Biochemist: Which surface does this antibody Fv cover on its target, a peptidase S24/S26A/S26B/S26C domain-containing protein from a Rhodospirillales bacterium?

The target: MFTVVRTTTNLSLDEHFIKHPAATFFVKAEGEGMEAHGIFKGDTLIIDRSLNPEKNSIVIVVIDGELTVRSFSDIDSEEAAVWGVVRGSVRDLL

The starting Fv: VH: EVQLVESGPSLVKPSQTLSLTCSVTGDSIKYRSWNWIRKFPGNKLEFMGYIDQIGETFYKPSLKSRISITRDTSKNQYFLQLNSVTAEDTATYYCARPGKDKYASMFSFGYWGQGTSVTVSS VL: DIQMTQTTSSLSASLGDGITISCRASQDIDKKLNWYQQKPDGTVKLLIYYASSLYSGVPSRFSGSGSGTDYSLTISNLEQEDIATYFCQQYYDLPATFGGGTKLEIK

Backbone model:
Amino acid sequence: MFTVVRTTTNLSLDEHFIKHPAATFFVKAEGEGMEAHGIFKGDTLIIDRSLNPEKNSIVIVVIDGELTVRSFSDIDSEEAAVWGVVRGSVRDLL
Amino acid sequence: EVQLVESGPSLVKPSQTLSLTCSVTGDSIKYRSWNWIRKFPGNKLEFMGYIDQIGETFYKPSLKSRISITRDTSKNQYFLQLNSVTAEDTATYYCARPGKDKYASMFSFGYWGQGTSVTVSS
Amino acid sequence: DIQMTQTTSSLSASLGDGITISCRASQDIDKKLNWYQQKPDGTVKLLIYYASSLYSGVPSRFSGSGSGTDYSLTISNLEQEDIATYFCQQYYDLPATFGGGTKLEIK
């Protein structure tokens, strides 16, 4: 059984996700194989380029000219530089 | 060893375009973001903008109408153009790259060129 | 733009002393702050990133601290090579901005 709790906090998605507007980018996940990171085709990813990556961060790197999702723990600093940190995702279920 | 070297004219006349080149050795520019920073007389530093791994740019808003940053990956160089210069653009211009530490931000500049002095005067 | 203020423009100290350089942001920058050293010959080096992380190759006599709006760089056991101007820089929001610098002289 999966129960829910109603929040009493007024939620603005912009205020929640966009902490650094000039460094925030939105990309659409178009490929497959990102499900292990909770990211599915069609998701909108919120990327913040001002964030420092952390051990468990999900990041965007550039591979063969394409923005690619990776776990930061899998990145060799000499192999590819982080383009930005994935702050969150939004998925339409309808 | 990563090295960045700025080059270009040391004197530019008002209303002309300042064009500078950053030549990079010891790294490939297609894998990183690359920055231009200038220091005015009186030691004031200003971040001007960057070009990144996919060729996207950011420009400081006050410069956006006059600035262009481009790159040539085959020459391992990136460039600054600043249009319609005035005496207020007199500065030492630096190219810069993010540092090598894994947890550092792309805005923590670990590699700097020596700087090139540019005077805008008639 | 976020303003970065270094209230002390110049410091004088003796070899072997410890000094502290202050930097204040116009808003909370969540430790997204770097420290740089510029030697008299113009050479610029990153010393500290993320407020307190020592950059590779920098002597441990340099340390950074702070949170919120107030940050400090501490240099212990001053050496002749530490004669330089020191700049703080925020990267919490774009454009990145720098403090006005603190010039260190050795008596």

Structural biologist: Mostly loops, including target H20, R49 and N52, along with strand residues V62, L67 and W83 and helical F72. Every structure and binding change here is computed, not measured at the bench. Numbering runs sequentially along each chain. I call antibody residues heavy or light; the rest are the target's.

Biochemist: Each step builds on the incumbent, the best design so far. Does heavy Y31R improve binding over the start?

Structural biologist: Yes, predicted binding improves, so it carries forward. In CDR-H1, tyrosine only grazes A81, while arginine also brushes E78 and E79. Heavy R32 gains a hydrogen bond to the S77 backbone, and heavy K102 loses one to the I75 backbone. Positive charge may suit this acidic loop, or removing the ring may help.

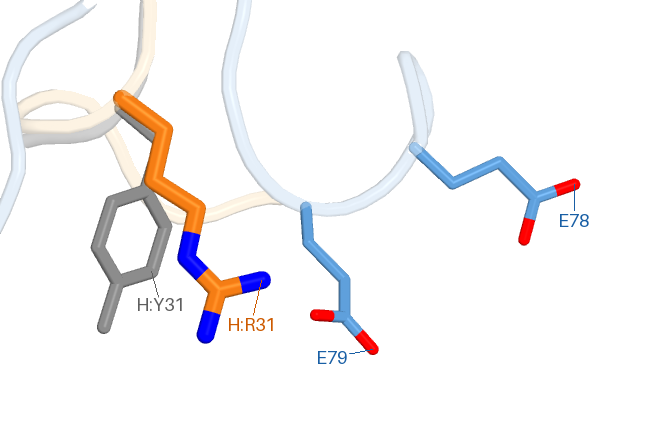
Heavy Y31R near E78 and E79, with the old side chain gray, the new one orange and target residues blue. Throughout, dashed lines are the polar contacts of just the one model drawn; a bond that most other predictions lack is treated as absent in the text.

Biochemist: True or false: heavy F58L with heavy K102Y costs some binding.

Structural biologist: True, the pair is predicted to lose binding. Heavy position 58 in CDR-H2 skims A22 either way. The CDR-H3 tyrosine keeps lysine's contact with F72, adds S77, and hydrogen-bonds to the F72 and I75 backbones, but heavy R32 loses its bond to S77. Neither mutation can be blamed alone.

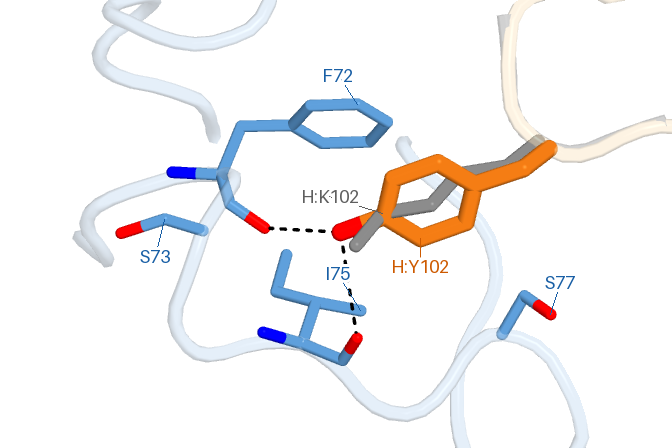
Heavy K102Y with target F72, S73, I75 and S77.

Biochemist: Is heavy D52E going to bind worse?

Structural biologist: Yes, worse in the prediction. This CDR-H2 aspartate forms a salt bridge with R49 and a hydrogen bond with W83. Glutamate still touches both but loses the bridge, and heavy I54 comes off W83. The extra methylene probably misplaces the charge.

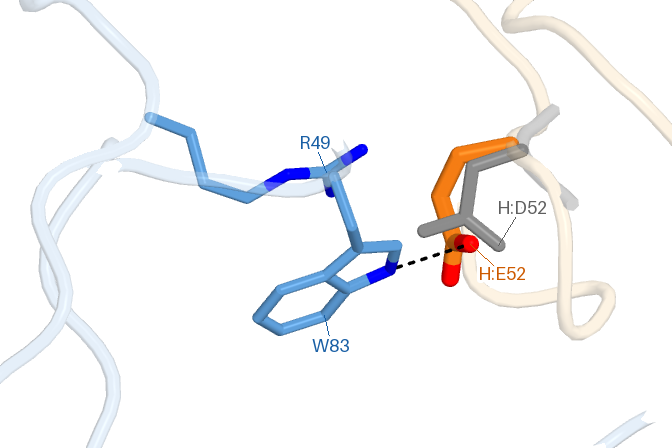
Heavy D52E with target R49 and W83.

Biochemist: Against the incumbent, does heavy Y50E with light Y92H improve binding?

Structural biologist: No, computed binding is on a par, so the incumbent stays. Heavy Y50 lies against R49 and hydrogen-bonds to it. Glutamate forms a salt bridge instead, but heavy D52 loses its own, so one bridge may simply replace another. In CDR-L3, histidine preserves tyrosine's packing and main-chain hydrogen bond with H20.

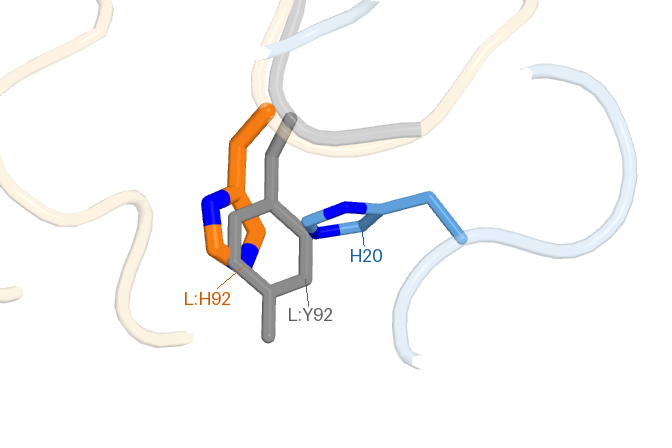
Light Y92H with target H20.

Biochemist: True or false: heavy Y50Q with heavy Q53R weakens binding.

Structural biologist: True, and the predicted loss is large. In the incumbent, heavy Y50 holds R49, while heavy Q53 rests on V62 and bonds to the A81 backbone. The variant cannot be placed reliably on the target, so its contacts offer no explanation.

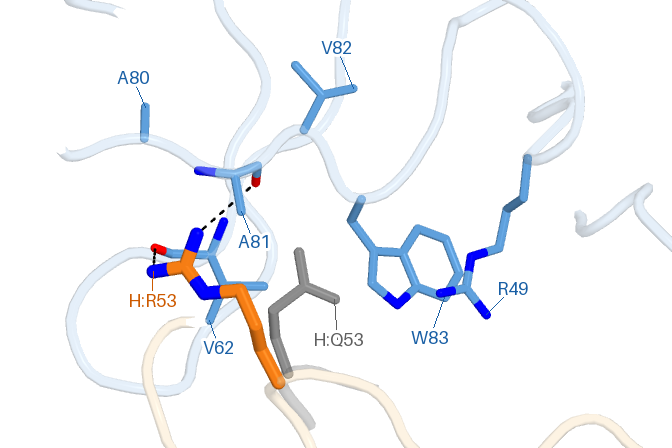
Heavy Q53R with target residues including R49, V62, A81 and W83.

Biochemist: Does light Y91L bind worse?

Structural biologist: Yes, it is expected to. This CDR-L3 tyrosine packs against N52 and hydrogen-bonds to it, whereas leucine hardly reaches S50 or N52. Light K32 also loses L51, although contacts appear elsewhere. Leucine seems to lack the reach and polarity this spot favors.

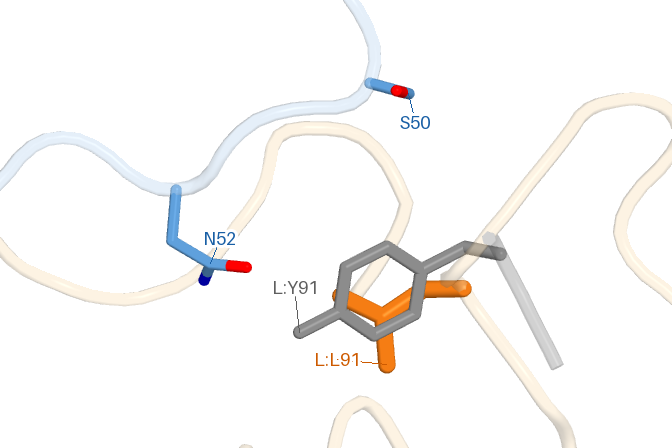
Light Y91L with target S50 and N52.

Biochemist: Does heavy Y103R improve on the incumbent?

Structural biologist: No, modelled binding declines. Arginine keeps this CDR-H3 position's main-chain bond to N52 and its contact with F72, but loses tyrosine's packing against E54. Heavy K102 gains contacts with I75. The ring apparently serves better than a positive charge, even near a glutamate.

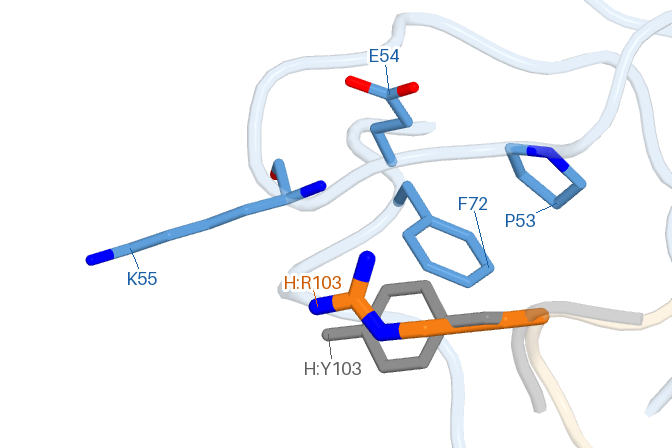
Heavy Y103R with target P53, E54, K55 and F72.

Biochemist: True or false: heavy E56I sacrifices binding.

Structural biologist: False; it gains predicted binding and becomes the incumbent. The CDR-H2 glutamate has no stable partner, while isoleucine settles against F25 on a target strand. That hydrophobic contact plausibly outweighs two losses: heavy Q53's bond to A81 and heavy I54's contact with W83.

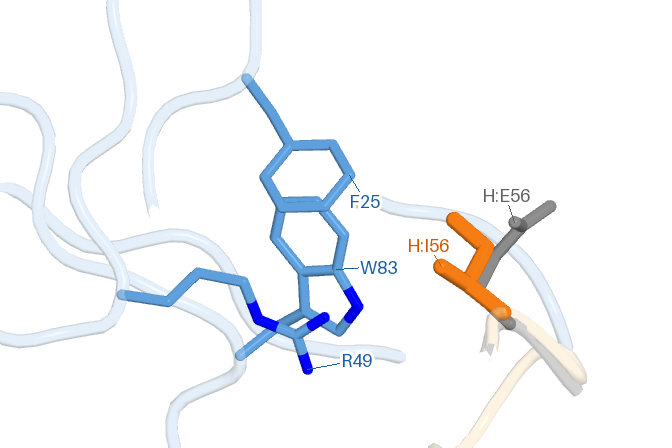
Heavy E56I with target F25, R49 and W83.

Biochemist: Is light Y91F with light D93H a worse binder?

Structural biologist: Yes, worse as modelled. Phenylalanine still lies against N52 but lacks the hydroxyl for the hydrogen bond. Histidine packs against H20, which aspartate only grazes, and light K32 loses L51. I suspect the missing hydroxyl, since leucine also loses that bond, but this step doesn't isolate it.

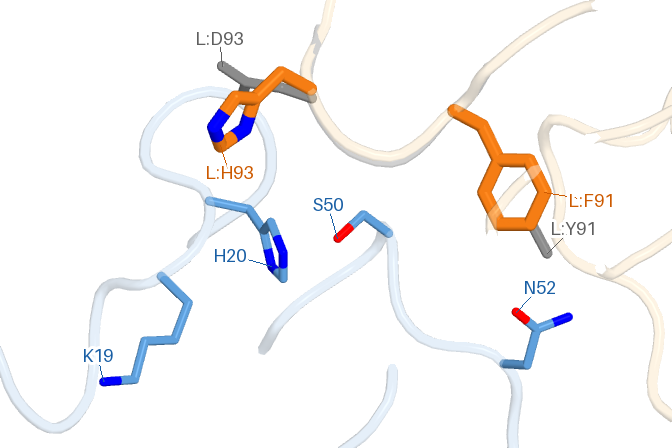
Light Y91F and light D93H with target K19, H20, S50 and N52.

Biochemist: Does heavy K100P with heavy A104I bind better than the incumbent?

Structural biologist: No, predicted binding falls. Both sit in CDR-H3 and make only glancing contacts: lysine with S77 and E78, proline with S77, and alanine or isoleucine with N52 and P53. These don't explain the decline, though either mutation could alter the loop's shape.

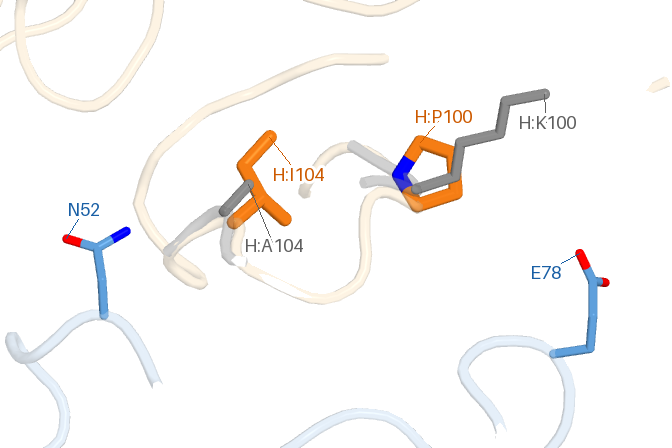
Heavy K100P and heavy A104I with target N52 and E78.

Biochemist: True or false: heavy Q53L costs binding.

Structural biologist: True, the computed loss is large. Leucine keeps glutamine's contact with V62 and adds W83, while heavy R31 gains a bond to the E79 backbone. The contacts don't account for the loss; perhaps the polar amide matters in a way they miss.

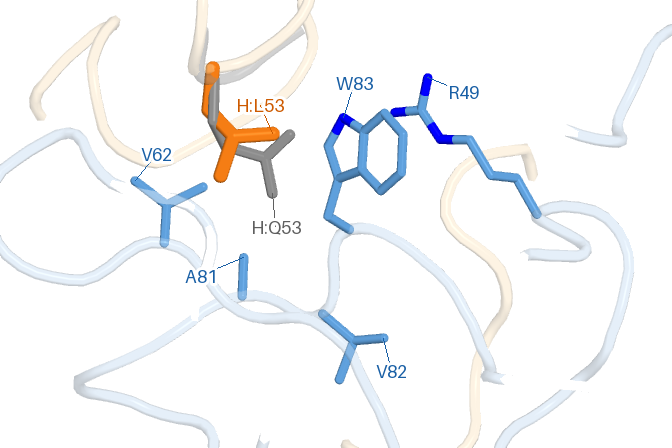
Heavy Q53L with target residues including V62, A81 and W83.

Biochemist: Is heavy S33E with light K32Q going to bind worse?

Structural biologist: No, it is predicted to bind better, and both mutations join the incumbent. The CDR-H1 serine has no lasting contact, but glutamate forms a salt bridge with R49, and heavy D52 keeps its own. In CDR-L1, glutamine trades lysine's packing against L51 for a hydrogen bond to the S50 backbone. Nearby, heavy R31 swaps a bond to E78 for a salt bridge with E79, heavy K100 meets E79, and heavy K102 pairs backbones with E78. A second acid may suit R49, but the credit belongs to the pair.

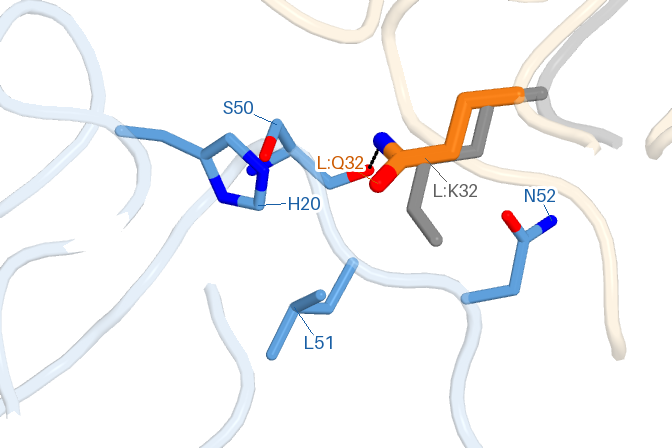
Light K32Q with target H20, S50, L51 and N52.

Biochemist: Compared with that incumbent, does heavy F107Q improve binding?

Structural biologist: No, expected binding declines. This CDR-H3 phenylalanine sits against S50. Glutamine makes no consistent contact, and light Y91 loses S50 too, suggesting that the ring supports packing by both chains.

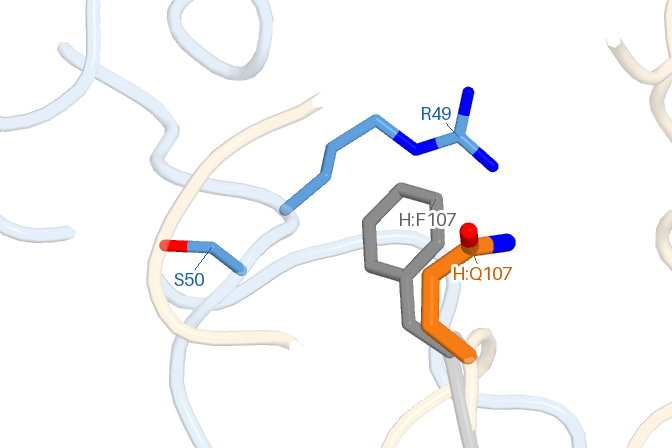
Heavy F107Q with target R49 and S50.

Biochemist: True or false: heavy R31G gives up binding.

Structural biologist: False; predicted binding is retained, and the incumbent stays. Glycine loses the E79 salt bridge and merely brushes A81. The bridge therefore looks dispensable, and the earlier gain here may owe more to removing tyrosine, although the surrounding design now differs.

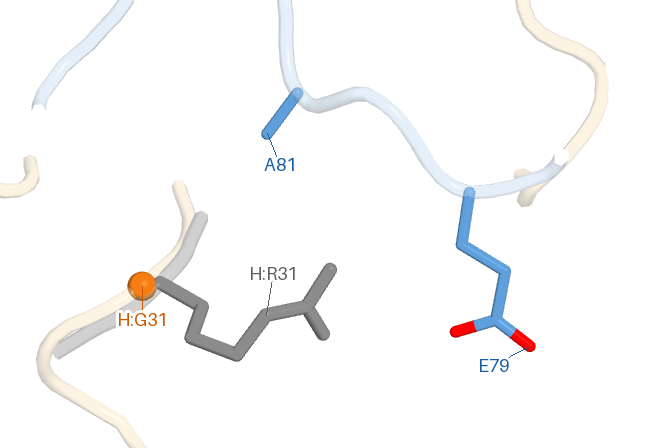
Heavy R31G with target E79 and A81.

Biochemist: Does heavy F107R bind worse?

Structural biologist: Yes, far worse by prediction. Arginine exchanges the packing against S50 for a hydrogen bond to the R49 backbone. Despite some new contacts elsewhere, heavy R31 and heavy K100 lose their hold on E79, and heavy K102 loses its bond with E78. As with glutamine, losing the ring probably hurts, and a positive charge near R49 may compound it.

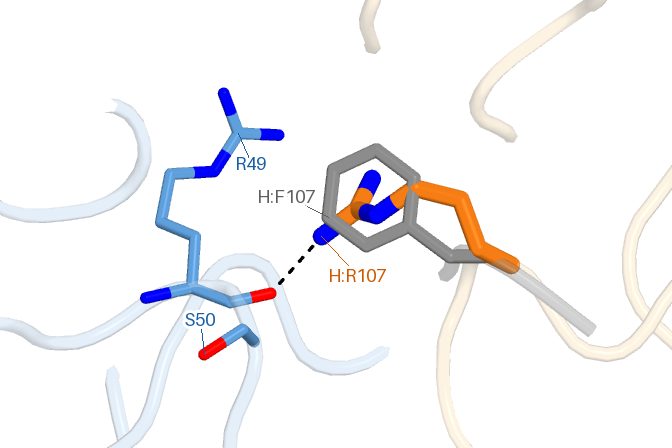
Heavy F107R with target R49 and S50.

Biochemist: Which design comes out best overall?

Structural biologist: The one carrying heavy Y31R, heavy S33E, heavy E56I and light K32Q. It is predicted to bind far better than the start, with a confidently modelled interface.

Its sequence: VH: EVQLVESGPSLVKPSQTLSLTCSVTGDSIKRREWNWIRKFPGNKLEFMGYIDQIGITFYKPSLKSRISITRDTSKNQYFLQLNSVTAEDTATYYCARPGKDKYASMFSFGYWGQGTSVTVSS VL: DIQMTQTTSSLSASLGDGITISCRASQDIDKQLNWYQQKPDGTVKLLIYYASSLYSGVPSRFSGSGSGTDYSLTISNLEQEDIATYFCQQYYDLPATFGGGTKLEIK

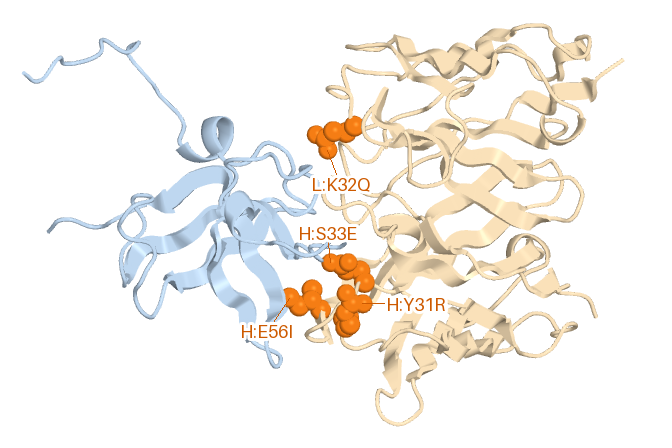
The whole final complex, with the target pale blue, the binder pale orange and side chains that differ from the start as orange spheres.

Biochemist: So what does this target want from a binder?

Structural biologist: The predictions favor acids around R49: a short aspartate at heavy 52, plus glutamate at heavy 33, whose gain comes paired with glutamine at light 32. They favor hydrophobic side chains over the strands, with heavy I56 on F25 and the unvaried heavy I54 on V62 and L67. Aromatics carry much of the remainder: light Y91 at N52, probably helped by its hydroxyl, heavy Y103 at E54 and F72, and heavy F107 at S50. Heavy 31 accepts arginine or glycine.

They argue against lengthening heavy D52, replacing heavy Q53 with leucine, or giving up those three rings, above all for arginine at heavy 107.